Shaping a nanobody for cellulose synthase subunit D

How can a few loops grip a surface that mixes oily side chains, charges and exposed backbone? Burying the oily parts pays only if the polar groups covered with them find partners. The surface here belongs to cellulose synthase subunit D from Nevskiaceae, and the binder is a nanobody. All structures and changes in binding are computed, and none has been checked by measurement.

Target sequence: MPEEARSQMDPRSLDYLKQRRPSETVEPLLRALSAELATQVPEGQLRALAYLAGRRFGTQQSIGEIRTLVEFEAFANDVLGRLDWGWMSIEEGTGAVDILHGCAPLQRWFGDGGVPWAPGFFEGMYAEWMRQLGAGERLDVRQILGGTGSAEVMRFRLAHESSFGQ

Starting nanobody: QVQLVESGGGVVQAGGSLRLSCAASGSTSNIRVAAWYRQAPGNVRRLVAAIPVVLGIANYEDSVRGRFTISRDNAENTVSLQMNSLKPEDTAIYYCNVKKLSGGRGSPGSSWGQGTQVTVSS

Folding the sequences together gives this model.
């Protein structure tokens, strides 16, 4: 139940909601929806939609005055932590910036069928935040498979679009 | 506002090198991108190189990639362009530019320097 609705509710309804234990009610819905979408929509289209949704989310999160990557890490981890979306860390490289993102709840939300496309959401979210930090049109964020050492950790790379094999 | 002062232009023979410098002063706290543009006679002003202040990943026009290097010194509020292996077609007025981003989808503010002439003789 929404928080604002509780302020105007019958006391018996409020007592019911106060006694309700938190549950993972959204995850079975997301898993079922993901499974059906995987049968109806090509995987590449799902990933593209996830990317666009991620950019929309990133636009809604004002980045503010950030002057260092340490400050960006703090901002991003605050957003992720409030939503229980895991943790992130920055690794700087020559001509690229890598983002490690651990403990994202993608399998919990979407099951195994979501793994190929759901990371596109974080590609879009990070791409939008990088744009707000001044990344040019020729830079993009894409997932890099492997090289993390841990199955629950994803790697995303901000780099010139030509570095991704075009 | 931001005031930009370029220096380092001049005349150089083909194959030579020059280093341009741009000092920024004024309200510099929200600068997100520093860049160099150039304008050859009879042409429009074109981007040469840009560097995001926080990210540090430079972007270059194809014709200068590998020959030019943009760099910044945030402590000194300066942006430099090292130009190596210069060619006659690099002859132009070079302009320093900075952009401020207001976050989200806001319009960026932009400030320009007065320009410095670079002439490459064959």
């Amino acid at each position: 139940m929404p928080e604002e609705a509780r302020s105007q509710m019958d006391p018996r309804s409020l007592d019911y909601l106060k006694q309700r234990r938190p549950s993972e009610t959204v995850e079975p819905l997301l898993r079922a929806l993901s499974a059906e979408l995987a049968t109806q929509v090509p995987e590449g289209q799902l990933r593209a939609l996830a990317y666009l949704a991620g950019r929309r989310f990133g636009t809604q999160q004002s980045i503010g005055e950030i002057r260092t990557l340490v400050e960006f890490e703090a901002f991003a981890n605050d957003v992720l932590g409030r939503l229980d979306w895991g943790w992130m860390s920055i690794e700087e490289g020559t001509g690229a910036v890598d983002i490690l993102h651990g403990c994202a709840p993608l399998q919990r939300w979407f099951g195994d069928g979501g793994v190929p496309w759901a990371p596109g959401f974080f590609e879009g979210m990070y791409a939008e935040w990088m744009r707000q930090l001044g990344a040019g049109e020729r830079l993009d964020v894409r997932q890099i498979l492997g090289g993390t050492g841990s199955a629950e950790v994803m790697r995303f790379r901000l780099a010139h679009e030509s570095s991704f094999g075009q | 506002q931001v005031q930009l002062v370029e220096s380092g232009g001049g005349v150089v023979q083909a194959g030579g090198s020059l280093r341009l410098s741009c000092a920024a002063s004024g309200s510099t706290s929200n600068i997100r991108v520093a860049a160099w543009y150039r304008q050859a006679p009879g042409n429009v002003r074109r981007l040469v190189a840009a560097i995001p202040v926080v990210l540090g990943i430079a972007n270059y026009e194809d014709s200068v990639r590998g020959r030019f290097t943009i760099s910044r010194d945030n402590a000194e509020n300066t942006v430099s362009l090292q130009m190596n292996s210069l060619k006659p077609e690099d002859t132009a007025i070079y302009y320093c530019n900075v952009k401020k981003l207001s976050g989200g989808r806001g319009s960026p503010g932009s400030s320009w320097g007065q320009g410095t002439q670079v002439t490459v003789s064959s």

Numbering runs sequentially along each chain, without an antibody scheme. Edits are always in the binder, and each design is compared with the parent sequence, the best one so far.

The starting nanobody has no reliable pose, so Val54 in CDR2 and Gly104 in CDR3 have no known partners. Do V54F and G104W make predicted binding tighter or looser? Looser. The pose stays uncertain, leaving no contacts to explain why.

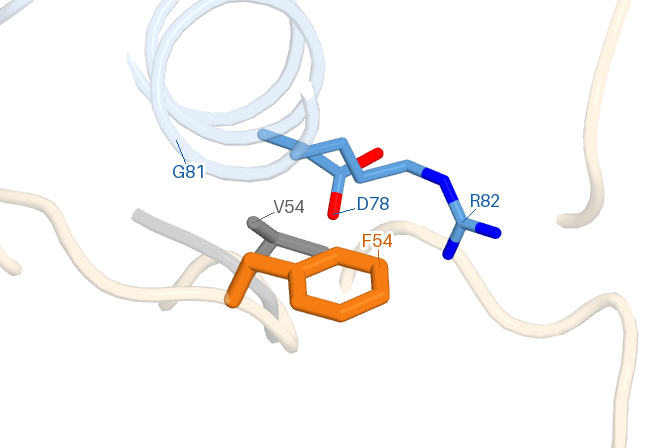
V54F overlaid near target Asp78, Gly81 and Arg82, with the old side chain gray, the new one orange and target residues blue. The close-ups each come from a single predicted structure, whose polar contacts are dashed; a bond that most other predictions lack is treated as absent in the text.

Asn30 in CDR1 and Asn59 in CDR2 likewise lack defined partners. With N30F and N59Y, is modelled binding stronger or weaker? Far stronger, and this becomes the parent sequence. Phe30 lies against target Gly64 and Glu65, while Tyr59 packs against target Arg138 and hydrogen-bonds to it. The rings plausibly anchor two loops on separate patches.

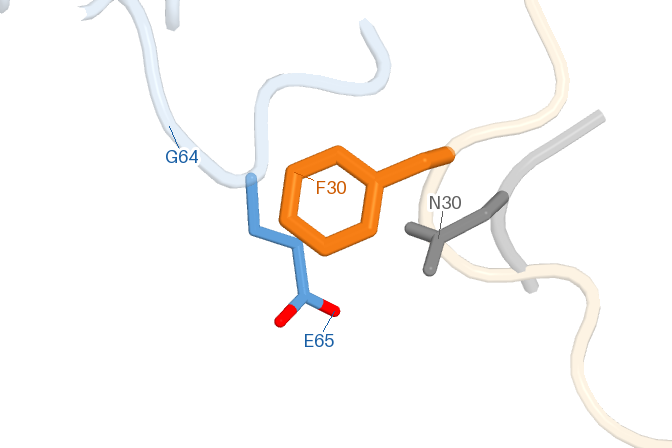
N30F beside target Gly64 and Glu65.

S29Y replaces a CDR1 serine hydrogen-bonded to target Glu65, and Y59Q removes the ring on target Arg138. Is this design expected to bind less well? Yes, less well. Tyr29 meets target Arg67, Gln59 meets target Gly136 and Leu139, and binder Asp62 gains a salt bridge to Arg138. These apparently fail to repay the lost contacts.

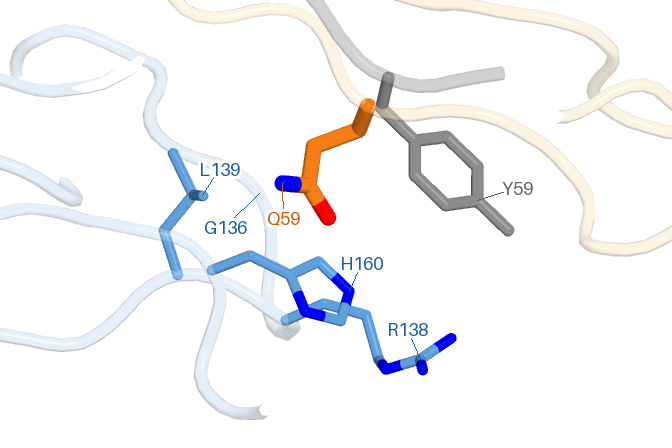
Y59Q among target Gly136, Arg138, Leu139 and His160.

Phe30 covers target Gly64 and Glu65, and Leu55 in CDR2 nestles among target Met130, Leu133, Ala135 and Leu158. Do F30I and L55F tighten or loosen the predicted hold? They loosen it. Phe55 keeps the same partners and binder Leu101 picks up Glu65, but Ile30 only grazes Glu65. That thinner contact may be the cost, though Phe55 could share the blame.

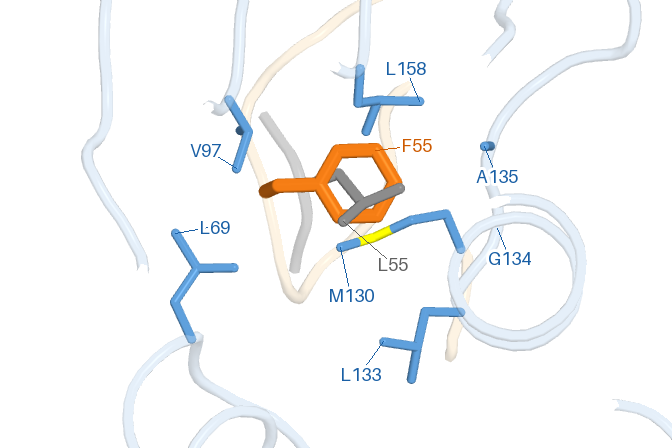
L55F near target Met130, Leu133, Ala135 and Leu158.

Ala58 in CDR2 has no lasting contact with the target. Does A58T give stronger or weaker computed binding? Much weaker, with no dependable pose. Contacts cannot explain this, though a branched side chain might disturb the loop's shape.

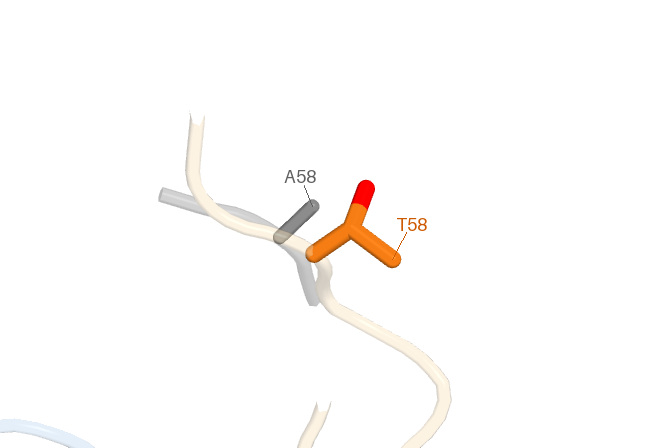
A58T, with no target residue near enough to draw.

Pro52 in CDR2 rests on target Gly134. Should P52R bind less well in the model? Yes, far less well, and the pose becomes uncertain. Arginine is probably too large for so close an approach, and it gives up proline's backbone rigidity.

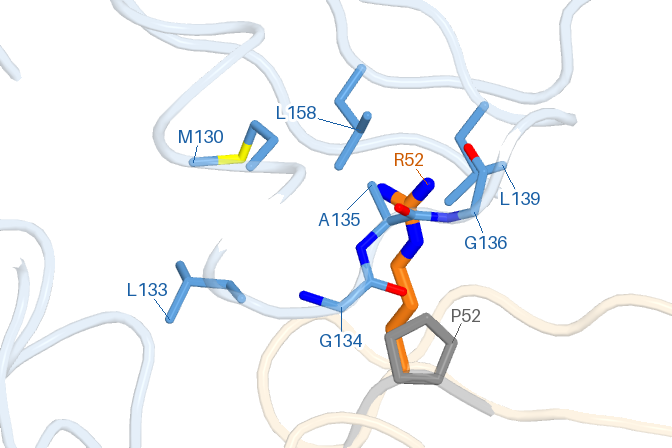
P52R overlaid near target Leu133, Gly134 and Ala135.

Ile57 in CDR2 fills a patch formed by target Gly95, Ala96, Val97, Leu139 and Leu158, while Leu101 in CDR3 brushes target Arg131, Gln132 and Gly134. Is the predicted grip tighter or looser with I57T and L101V? Far looser, with no settled pose. A smaller, polar residue on that oily patch is a likely cause, but neither edit is tried alone.

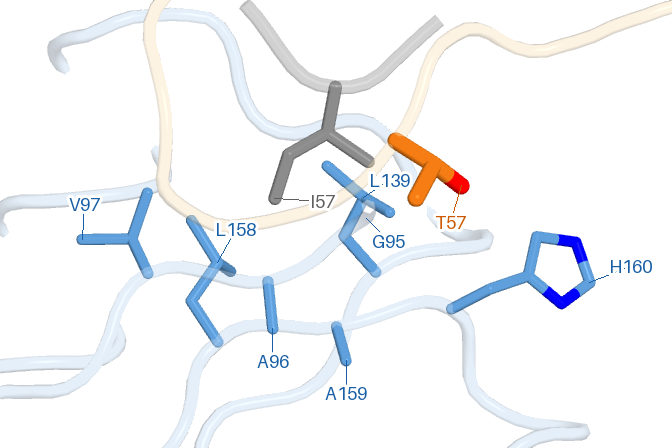
I57T overlaid near target Val97, Leu139 and Leu158.

F30N restores the original asparagine in place of the ring on target Gly64 and Glu65. Stronger or weaker, by prediction? Weaker. Asn30 scarcely reaches Glu65, suggesting that the ring's broad face matters. A pose survives, so Tyr59, the only remaining change from the start, seems enough to establish one.

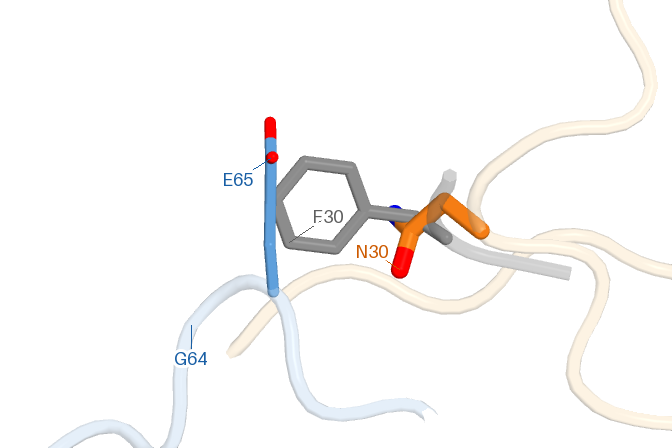
F30N beside target Gly64 and Glu65.

F30N again removes that ring, now with G109Y at a CDR3 position that has no steady partner. Is binding computed to suffer? No, it is about equal, and the parent sequence stays. Asn30 now hydrogen-bonds to target Glu65, binder Arg32 loses its packing on target Leu133, and Tyr109 finds no steady partner. Since F30N alone does worse, Tyr109 seems to compensate indirectly.

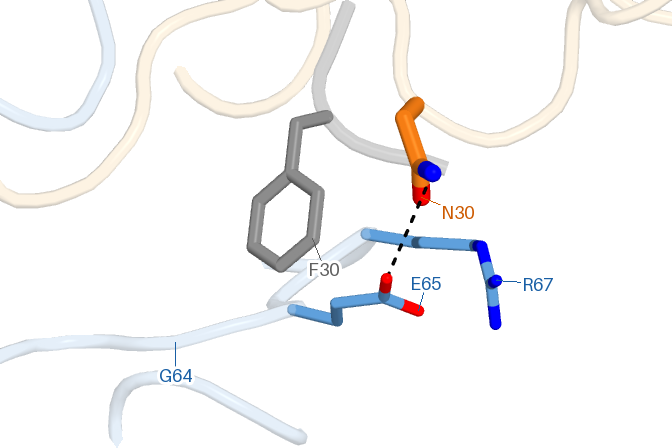
F30N near target Gly64, Glu65 and Arg67.

What about F30N with I57Y, changing both the ring on target Gly64 and Glu65 and the isoleucine on the target's Val97 patch: tighter or looser? Far looser in the prediction, without a trustworthy pose. The drop exceeds that of F30N alone, suggesting that tyrosine is too bulky or polar for this patch.

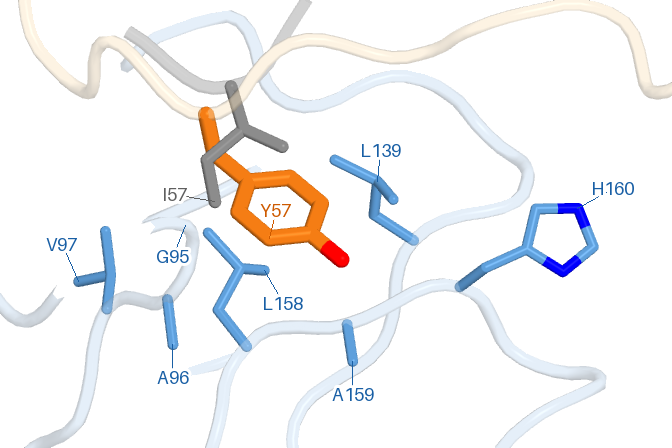
I57Y near target Ala96, Val97, Leu139 and Leu158.

Arg32 in CDR1 hydrogen-bonds to the backbone of target Gly64, Ile66 and Gln132 and leans on target Leu133. If R32Y accompanies F30N, which takes the ring off Gly64 and Glu65, is modelled binding stronger or weaker? Much weaker, beyond F30N alone, and no clear pose remains. Tyrosine's single hydroxyl probably cannot replace arginine's fan of hydrogen-bond donors.

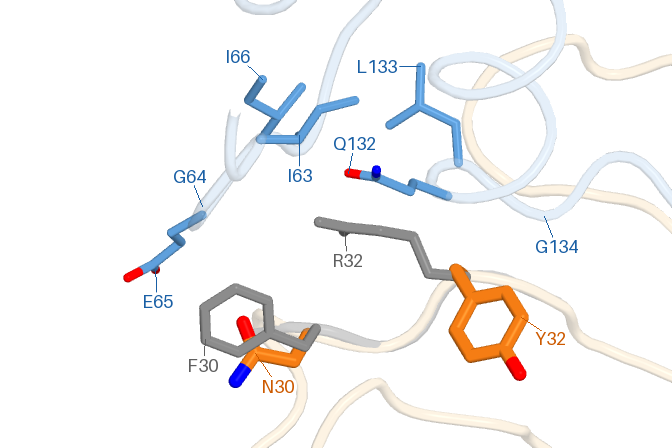
R32Y and F30N overlaid near target Gly64, Glu65, Ile66 and Gln132.

Neither Gly106 nor Gly109 in CDR3 touches the target steadily. Do G106A and G109Y lower predicted binding? No, they improve it, and both enter the parent sequence. Neither new residue makes a lasting contact, so the interface offers no explanation. Replacing glycines may restrain a floppy loop.

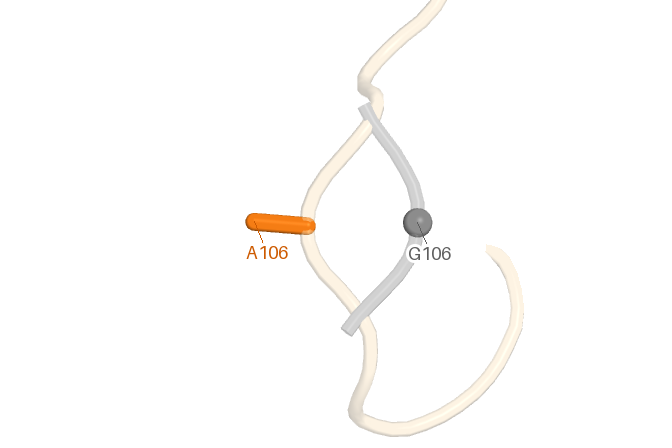
G106A in an overlay, with no target residue near enough to draw.

Leu101 now packs against target Gln132. Is L101I expected to bind more tightly or more loosely? More tightly, and the edit is carried forward. Ile101 touches the same residue, so the gain may come from subtler fit, or from branching near the backbone that steadies CDR3.

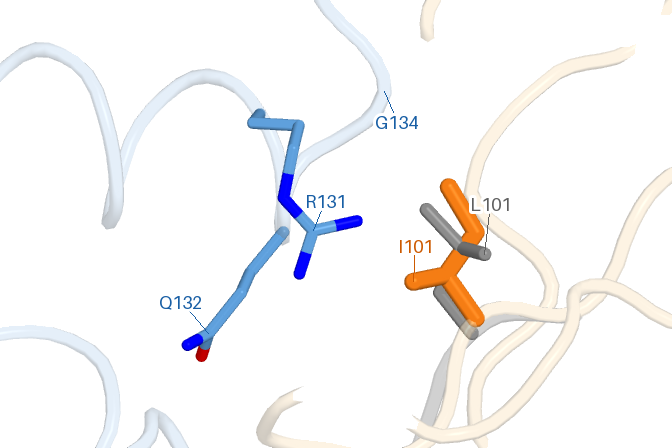
L101I near target Arg131, Gln132 and Gly134.

F30L and I101N replace the residues lying on target Gly64 and Glu65 and on target Gln132. Is the computed result stronger or weaker binding? Far weaker. Leu30 keeps only Glu65, and Asn101 has no steady partner. Binder Tyr59 gains target Leu139, but binder Ser29 loses its bond to Glu65, and binder Ile57 and Ala58 lose target His160. The loosening seems to spread, with neither edit separately to blame.

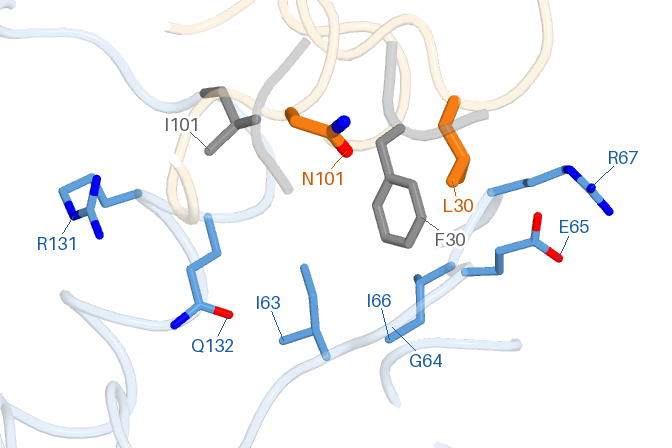
F30L and I101N near target Gly64, Glu65, Arg131 and Gln132.

Tyr59 now packs against target Arg138 and His160. Does reverting it with Y59N weaken predicted binding? Yes, it does. Asn59 keeps only His160, binder Ile57 loses that histidine, and binder Gly104 loses a backbone hydrogen bond to target Ser62. Asparagine is probably too short to span both partners.

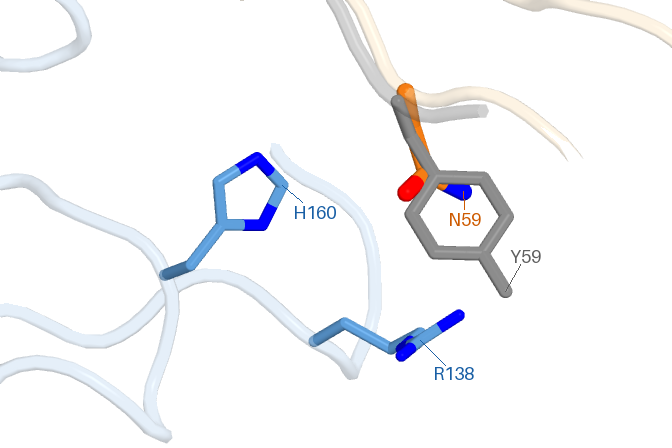
Y59N beside target Arg138 and His160.

Val33 in CDR1 sits on target Gly134, and Val54 touches target Arg67, Thr68, Leu69 and Leu133. Do V33E and V54L bind more tightly or loosely in the model? Much more loosely. The pose shifts, with Glu33 hydrogen-bonding to the backbone of target Gly136 and Leu54 retaining only Arg67. Binder Phe30 trades target Gly64 for Arg67, and binder Ser29 loses its bond to target Glu65. One or both larger side chains may prevent close seating.

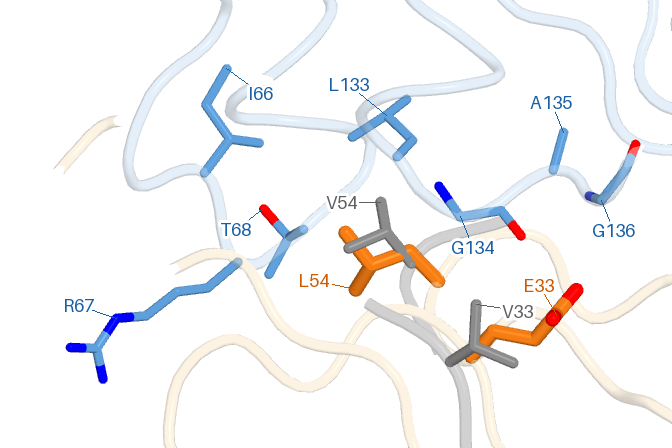
V54L and V33E near target Arg67, Leu133, Gly134 and Gly136.

Ile101 rests on target Gln132, while Arg105 in CDR3 just grazes target Thr59. With I101D and R105K, is predicted binding stronger or weaker? Far weaker. Asp101 only skims target Gly64, Lys105 has no steady partner, and binder residues 57 to 59 all lose target His160. Both designs with a polar residue at 101 fare badly, hinting at a need for nonpolar packing, though each carries another edit.

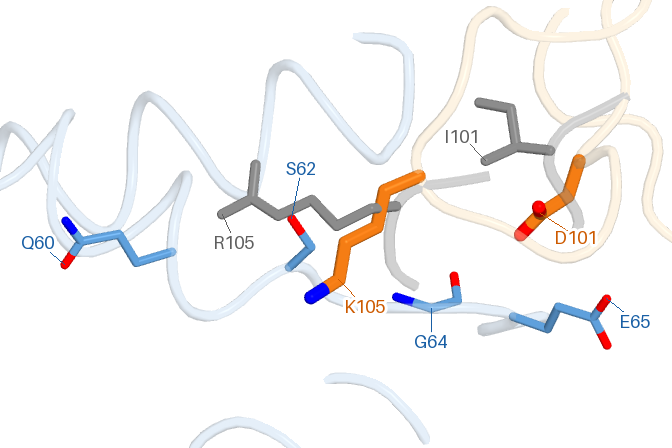
I101D and R105K overlaid near target Gln60, Ser62, Gly64 and Glu65.

The best design overall carries N30F, N59Y, L101I, G106A and G109Y. It has a confidently modelled interface and is predicted to bind far better than the start.

Final nanobody: QVQLVESGGGVVQAGGSLRLSCAASGSTSFIRVAAWYRQAPGNVRRLVAAIPVVLGIAYYEDSVRGRFTISRDNAENTVSLQMNSLKPEDTAIYYCNVKKISGGRASPYSSWGQGTQVTVSS

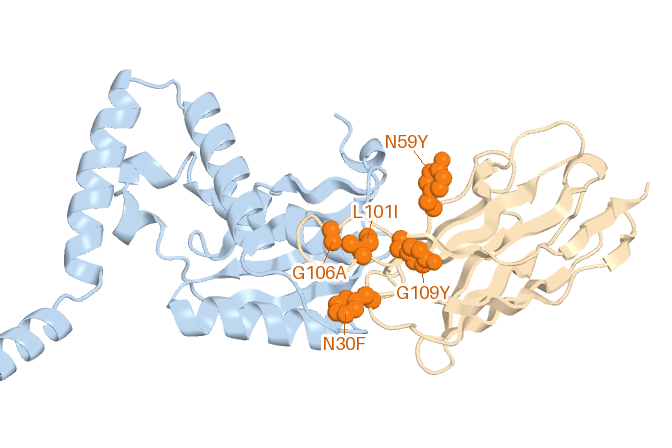
The final complex, with the target pale blue, the binder pale orange and side chains changed from the start as orange spheres.

What does this target want from a binder? The predictions favor a compact, nonpolar CDR2: Pro52 against target Gly134, Val54 and Leu55 around target Leu133, and Ile57 on target Val97, Leu139 and Leu158. Beside them, a small Ala58 hydrogen-bonds through its backbone to target His160. They favor aromatic rings at binder position 30, over target Gly64 and Glu65, and at 59, against target Arg138 and His160. In CDR1, Arg32 supplies donors to the target's backbone and Ser29 bonds to its Glu65. In CDR3, they favor isoleucine at 101, and Ala106 with Tyr109 despite their lack of steady contacts. They disfavor removing either ring or Arg32 and enlarging positions 52, 57 or 58. Less certainly, since those edits come in pairs, they discourage bulkier residues at 33 and 54 and polar ones at 57 and 101.